Side-chain requirements for a minibinder against a Bacillota helix-turn-helix protein

A protein surface that mixes hydrophobic side chains, charged groups and backbone amides poses a problem of compensation: a binder must cover the nonpolar atoms while replacing the hydrogen bonds that polar atoms lose when water is displaced. Here that surface belonged to a DNA-binding helix-turn-helix protein from Bacillota, and the binder was an 88-residue miniprotein.

Target sequence: MKRGIQKMEEKETRFDRSTERSECLIAEYKKLRKDEAKMSQKSLEDITGVPRQMIIRYEKGKIMPTVRAMNRLLEPLGYQLGIVPLKKEDSEDTQ

Starting binder: MYLLIIFPRDPNPKRGNRVVSATVIPIGPPDGDESAAMYRLTFNEANPSQIQVEPIGGARLTPELRRLLERALRRFLRRLRRRRRRRS

Backbone model:
Amino acid sequence: MKRGIQKMEEKETRFDRSTERSECLIAEYKKLRKDEAKMSQKSLEDITGVPRQMIIRYEKGKIMPTVRAMNRLLEPLGYQLGIVPLKKEDSEDTQ
Amino acid sequence: MYLLIIFPRDPNPKRGNRVVSATVIPIGPPDGDESAAMYRLTFNEANPSQIQVEPIGGARLTPELRRLLERALRRFLRRLRRRRRRRS
Repeated sequence: MKRGIQKMEEKETRFDRSTERSECLIAEYKKLRKDEAKMSQKSLEDITGVPRQMIIRYEKGKIMPTVRAMNRLLEPLGYQLGIVPLKKEDSEDTQ
Repeated sequence: MYLLIIFPRDPNPKRGNRVVSATVIPIGPPDGDESAAMYRLTFNEANPSQIQVEPIGGARLTPELRRLLERALRRFLRRLRRRRRRRS
């Protein structure tokens, strides 16, 4: 049973958690575009200026988007990326 | 550790009691051999006093992680509301 974080075993795979996180973000973005906003890739191109061909490649997983690219695609959908630190949340915000 | 969060940027307060979701991806080594995990946090846009936490794709959810995610989301939403008021 391997639960310790002290055992930093570098896996031989080149695709680490960073790759998996990007794939999760892309999947969620695609769901937001297709299923919630019901916005076509062409409409998203018109709004953002991101070439439709690039949007297609992001959605197929052929190219990993940068944070900047993700935010550009999410904004017209009504969303954005954020980073919330957790390791310093042992002291709660005072009301 | 930190959360990568996809959240509603511009909630529509004129609709009132809307239930919305944020998708969070914890980043960091909380569980050692943890792969990328996703959680859906569902809450009332006008009043996020109750937050439902759902693991996505079989992600593990301990009571500690559930509490952390809820507190992090509430804090994040407080900061977002303060920022929107400043932009006037």

All structures and binding effects were computed rather than measured, and may be mistaken. Each mutant was made from, and compared with, the best design so far, termed the baseline. The first baseline was the starting binder, which could not be placed reliably on the target.

(1) All told, the A72N mutant was predicted to bind the target no differently. Neither alanine nor the more polar asparagine at this position in the binder's helix gave a dependable complex, so there were no contacts to compare and the baseline stood.

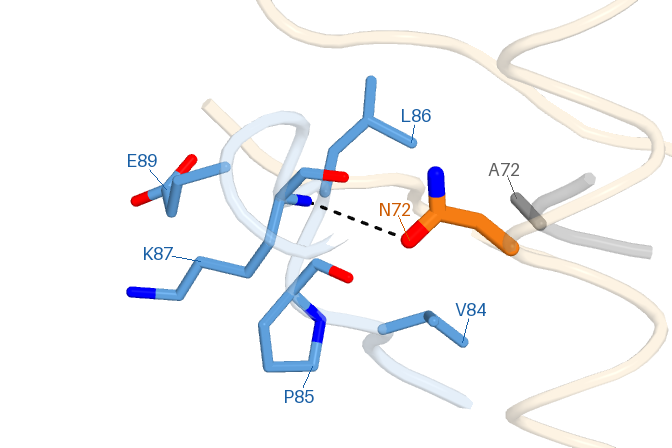
A72N with target V84, P85, L86, K87 and E89, showing the old side chain in gray, the new one in orange and target residues in blue. Only one of the repeated predictions is pictured each time, with dashes for its possible hydrogen bonds; the text goes by what most predictions agree on, which may be fewer bonds.

(2) As for F7Y/E34A, the binder ended up with far better predicted binding. A defined complex emerged, in which Y7, on the binder's first strand, lay against target Q80 and shared a backbone hydrogen bond with it, while binder loop residue A34 grazed target R21. Neither substitution was tested alone, so the credit could not be divided. Both entered the baseline.

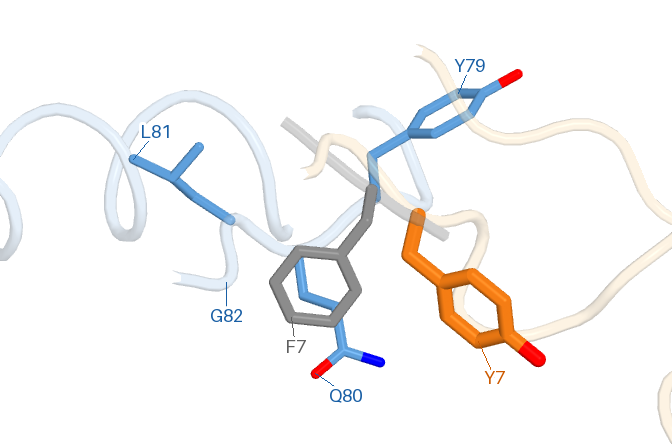
F7Y with target Y79, Q80, L81 and G82.

(3) The predicted effect of L68R on binding was neutral. The helix leucine had rested against target L86 and D90, whereas arginine contacted L86 and K88 and hydrogen-bonded to the target backbone at L86 and K87. Binder Y2 and L3 also gained packing on target V84, but the substitution brought no net benefit and was not retained.

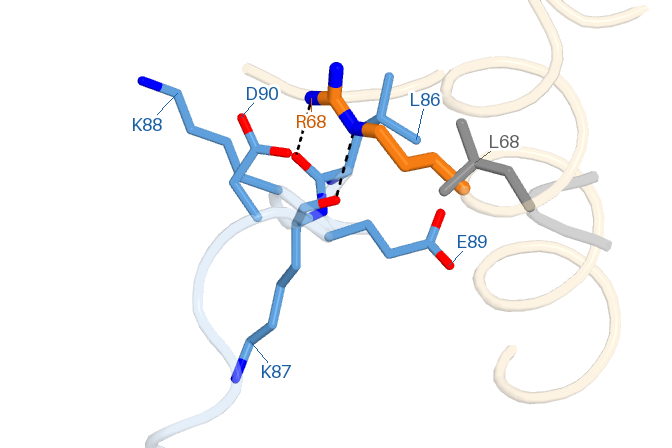
L68R with target L86, K87, K88, E89 and D90.

(4) Mutant M1Q gave a large gain in predicted affinity. Glutamine kept the binder's N-terminal backbone hydrogen bond to target L86 but gave up methionine's packing there. Binder Y2 settled against target V84 and P85, and binder L3 against V84, although binder R75 lost its salt bridge to target D90. Releasing the first side chain may have let the strand seat better, but similar gains had not helped L68R. M1Q joined the baseline.

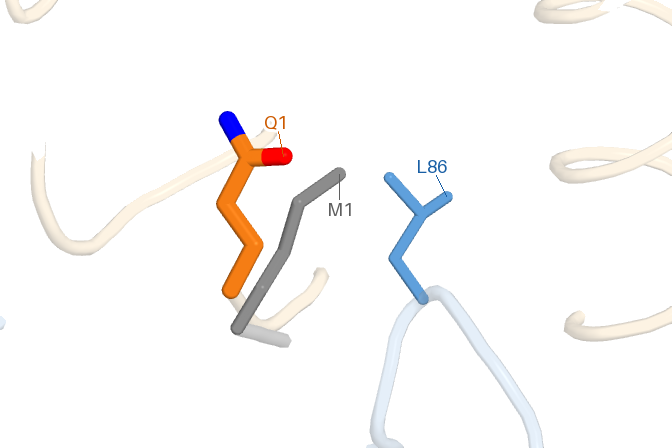
M1Q with target L86.

(5) All told, P8A/A36E was predicted to bind far more weakly, and was discarded. Proline on the binder's first strand had packed against target Y79, which alanine only brushed, and neighboring binder R9 lost packing on target G78 and Q80. Binder loop residue 36 exchanged a faint contact with target C24 for a salt bridge to R17. Loosening of the strand's end was a plausible cause, although neither substitution was isolated.

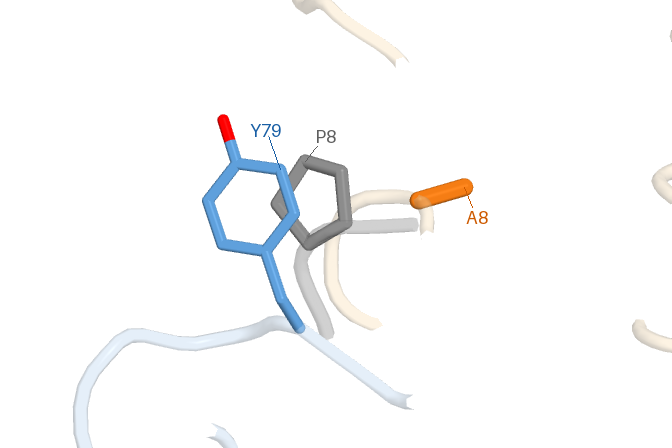
P8A with target Y79, the old binder superimposed on the new pose.

(6) As for P8Q/I25T, the binder fared far worse in the prediction. Binder Q8 still met target Y79, but on the second strand threonine lost isoleucine's packing against target C24 and L25 and merely skimmed R21. The binder also shifted on the target. Loss of hydrophobic surface or of proline's rigidity could have been responsible, and neither change was kept.

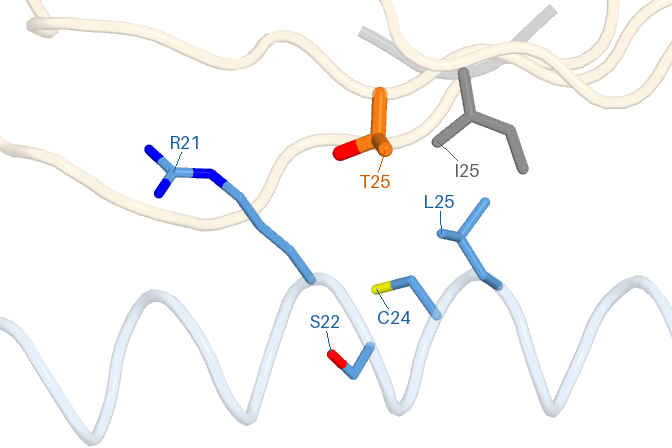
I25T with target R21, S22, C24 and L25.

(7) The computed effect of A37E on binding was detrimental. Alanine in this binder loop had lightly touched target C24, whereas glutamate found no lasting partner. Binder L4 gained contact with target F15, so the contacts offered little explanation for the decline. The baseline was unchanged.

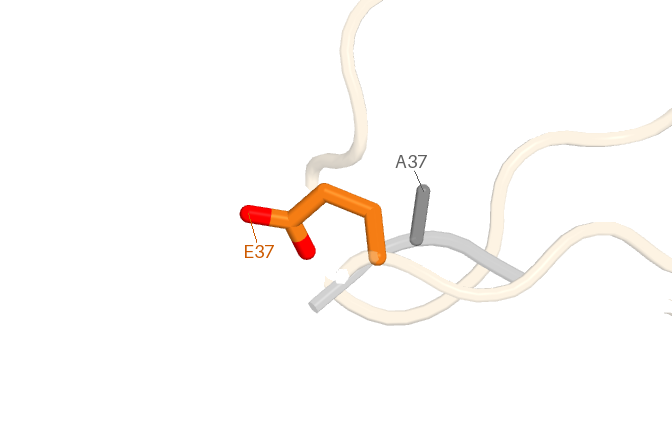
A37E, with no target residue near enough to be drawn.

(8) Mutant A37L showed a loss of predicted affinity. Leucine made only glancing contact with target R21 and C24, while binder Y2, L4 and L65 lost packing on target V84, L81 and L86, respectively. Since charged and hydrophobic replacements had both fared worse, the loop appeared to prefer a small residue, and alanine stayed.

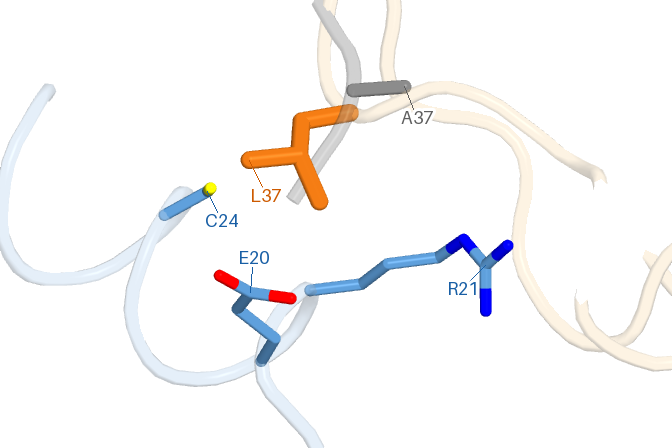
A37L with target E20, R21 and C24.

(9) Overall, the R9K mutant was expected to bind about as strongly as the baseline. In the loop following the binder's first strand, lysine preserved the salt bridge to target E75, the backbone hydrogen bond to G78 and most of the packing. Either cation therefore seemed adequate, and arginine remained.

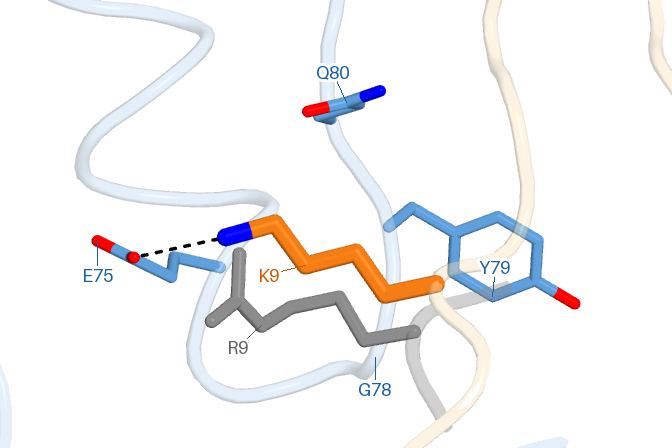
R9K with target E75, G78, Y79 and Q80.

(10) With I25E, the binder ended up binding far worse in the model. Isoleucine had covered target C24 and L25, but with glutamate no trustworthy arrangement of the complex was found. The likely cost was that of stripping water from a carboxylate against a nonpolar patch. This single substitution showed that binder position 25 mattered in itself, and isoleucine was kept.

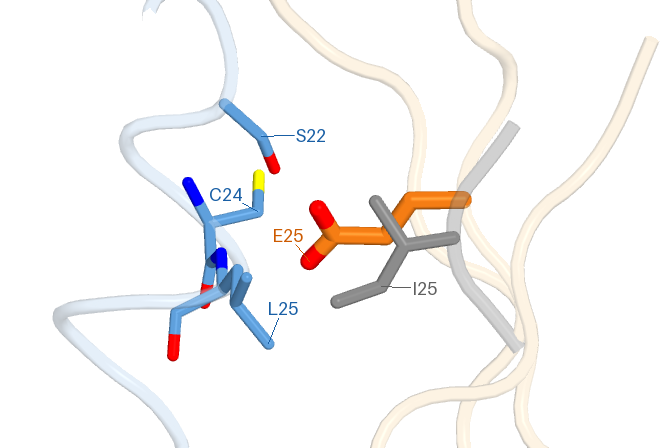
I25E with target S22, C24 and L25, the mutant superimposed on the earlier pose.

(11) The predicted effect of L3Q/L68D was severely detrimental. Binder L3 had paired with the backbone of target V84 and packed on V84 and L86, while binder L68 had lain against target L86 and K87. The mutant could no longer be positioned with confidence and was set aside. Both substitutions withdrew hydrophobic surface from around target L86, so either could have contributed.

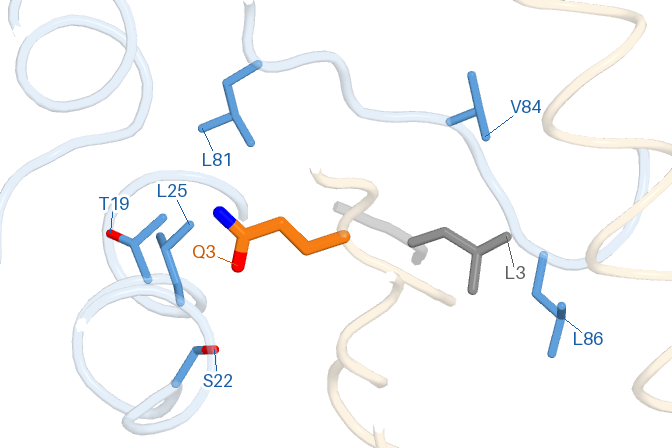
L3Q with target T19, S22, L25, L81, V84 and L86, the mutant superimposed on the earlier pose.

(12) Mutant L4R suffered a large loss of predicted affinity. Leucine had reached from the binder's first strand to target T19, L25, L81 and I83, bridging helix and strand. Arginine retained only the contact with L25, presumably because its charged tip suited this largely hydrophobic pocket poorly. Leucine stayed in the baseline.

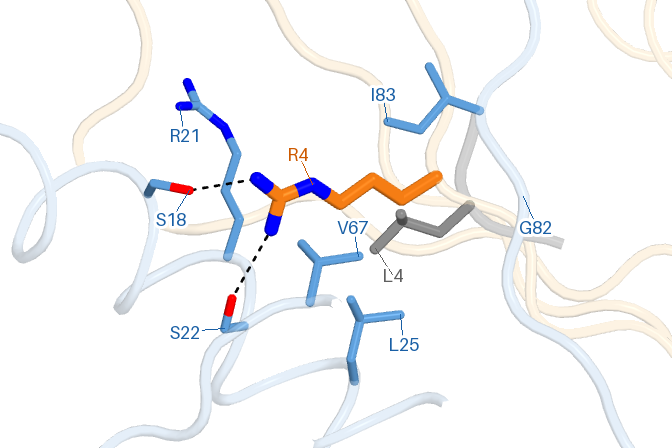
L4R with target S18, R21, S22, L25, V67, G82 and I83.

(13) All told, Q1R/R79Q was predicted to bind more weakly, and was not adopted. Binder R1 packed on target L86, as methionine had, and the packing that binder Y2 and L3 had gained with M1Q disappeared. In the binder's helix, Q79 lost arginine's hydrogen bond to the backbone of target I83. Either change could have accounted for the result.

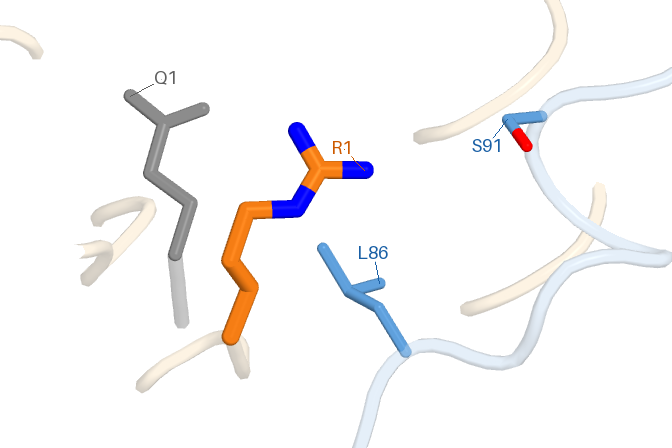
Q1R with target L86 and S91.

(14) As for L68E, the binder ended up with worse modelled binding. Glutamate still met target L86 but not K87, and binder L4 lost contact with target L81. Since arginine had been tolerated here in an earlier baseline, the difficulty seemed specific to an acidic side chain, despite the nearby target lysines. Leucine was retained.

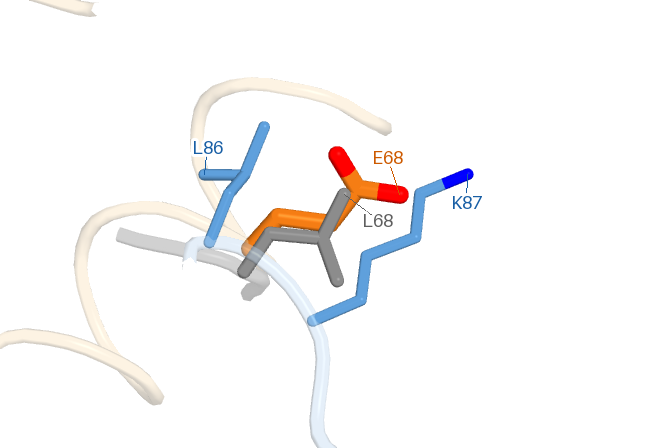
L68E with target L86 and K87.

(15) The effect of Y2M on predicted binding was neutral. On the binder's first strand, methionine covered target I83, V84 and P85 just as tyrosine had, suggesting that nonpolar bulk mattered more than the ring or its hydroxyl. The baseline kept tyrosine.

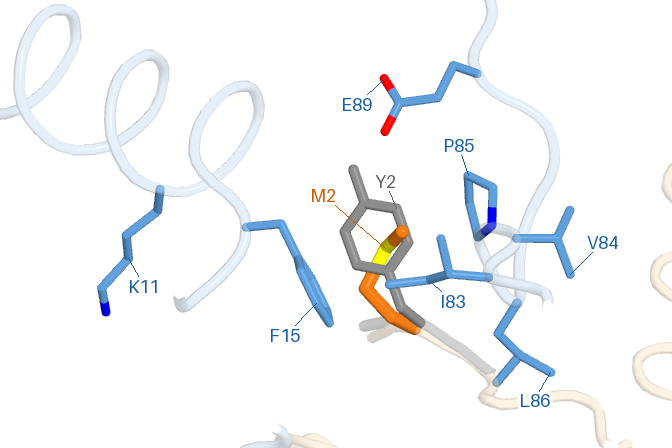
Y2M with target K11, F15, I83, V84, P85, L86 and E89.

(16) Mutant Y7W produced a steep fall in predicted affinity and was dropped. Tryptophan maintained both the backbone hydrogen bond and the packing with target Q80. Farther away, binder Y2 left target V84, and binder A72 replaced L65 against target L86. The larger ring may have disturbed the overall fit, but the local contacts did not explain the loss.

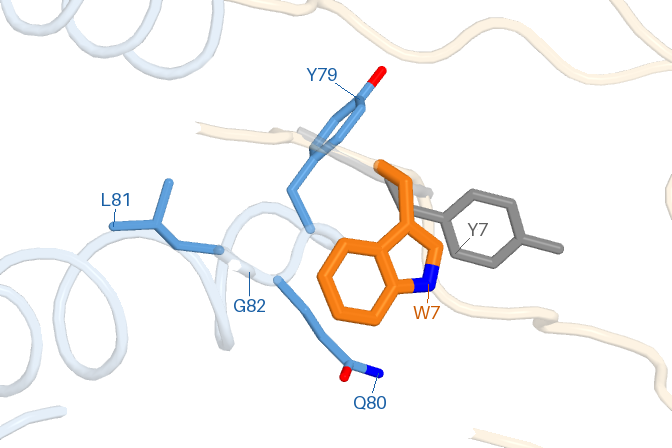
Y7W with target Y79, Q80, L81 and G82.

(17) Taken as a whole, L3Q/R9I was predicted to bind far more weakly. No credible complex remained once the leucine facing target V84 and L86 had become polar and the cation paired with target E75 had been removed. Both mutants containing L3Q had behaved this way, which cast suspicion on it without isolating it. The baseline stood.

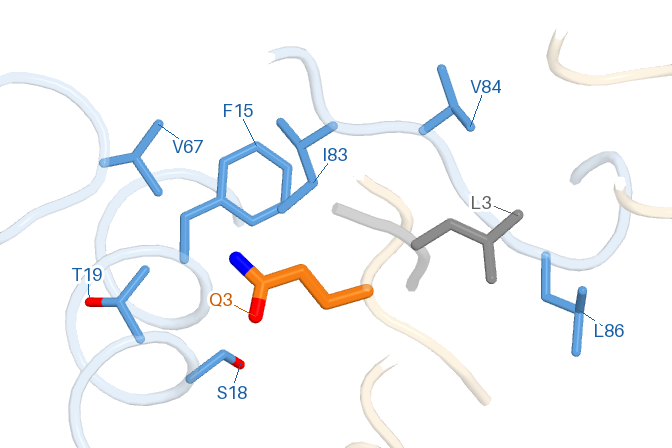
L3Q with target F15, S18, T19, V67, I83, V84 and L86, the mutant superimposed on the earlier pose.

(18) With Q1I, the binder ended up far worse in computed binding. Isoleucine kept the backbone hydrogen bond to target L86 and added packing there, but binder Y2 and L3 lost packing on target V84, as did binder L65 on L86. As with methionine and arginine, a first side chain that engaged target L86 seemed to compete with its neighbors. Glutamine was retained.

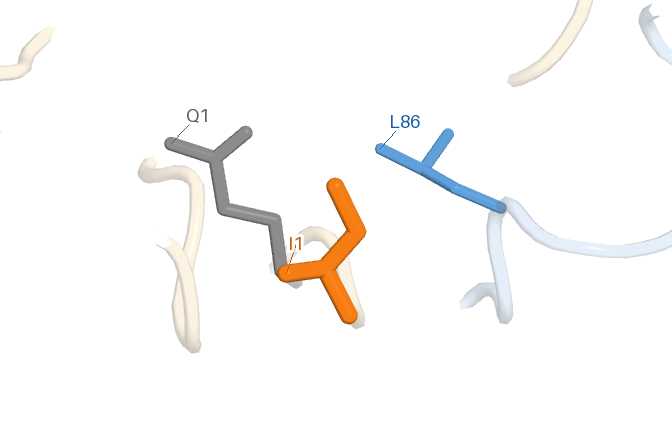
Q1I with target L86.

(19) The predicted effect of I25N/I27V was strongly detrimental, and the pair was rejected. On the binder's second strand, N25 lost the packing against target C24 and L25, while V27 traded marginal contacts with target S18, S22 and I83 for an equally faint one with L86. The binder moved, and its L65 and L68 left target L86. Polarity at position 25 was the likelier cause, given I25E, although I27V could not be excluded.

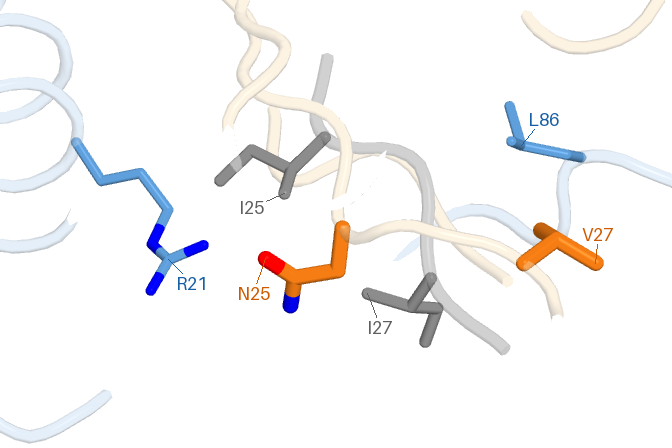
I25N/I27V with target R21 and L86, the old binder superimposed on the new pose.

The best design overall was mutant 4, carrying M1Q/F7Y/E34A. It had a confidently modelled interface and was predicted to bind far better than the starting binder.

Final sequence: QYLLIIYPRDPNPKRGNRVVSATVIPIGPPDGDASAAMYRLTFNEANPSQIQVEPIGGARLTPELRRLLERALRRFLRRLRRRRRRRS

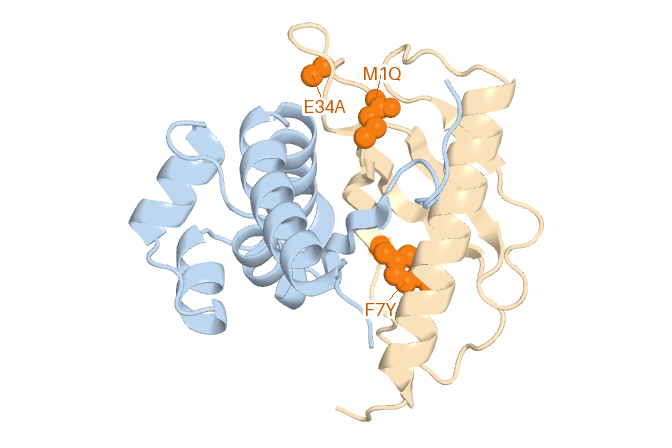
The final complex, with the target in pale blue, the binder in pale orange and side chains that differ from the start as orange spheres.

The predictions favored a binder strand paired with the target's own, through backbone hydrogen bonds from binder residues 1, 3, 5, 7 and 9 to target L86, V84, G82, Q80 and G78, respectively. Hydrophobic side chains supported this pairing, most clearly binder L4 among target L25, L81 and I83, and binder I25 against target C24 and L25. Binder L3 and P8 probably contributed too, though they were changed only in double mutants. The binder's helix covered the same target segment with L65, L68 and F76, while its R75 and R79 hydrogen-bonded to the target backbone.

Elsewhere on the binder, the predictions favored glutamine at position 1, tyrosine or methionine at 2, tyrosine at 7 together with alanine at 34, arginine or lysine at 9, alanine at 37, and leucine or arginine at 68. They disfavored charge at 4 or 25, an acid at 68, tryptophan at 7, larger residues at 37, and N-terminal side chains that packed on target L86 at the expense of the adjoining strand.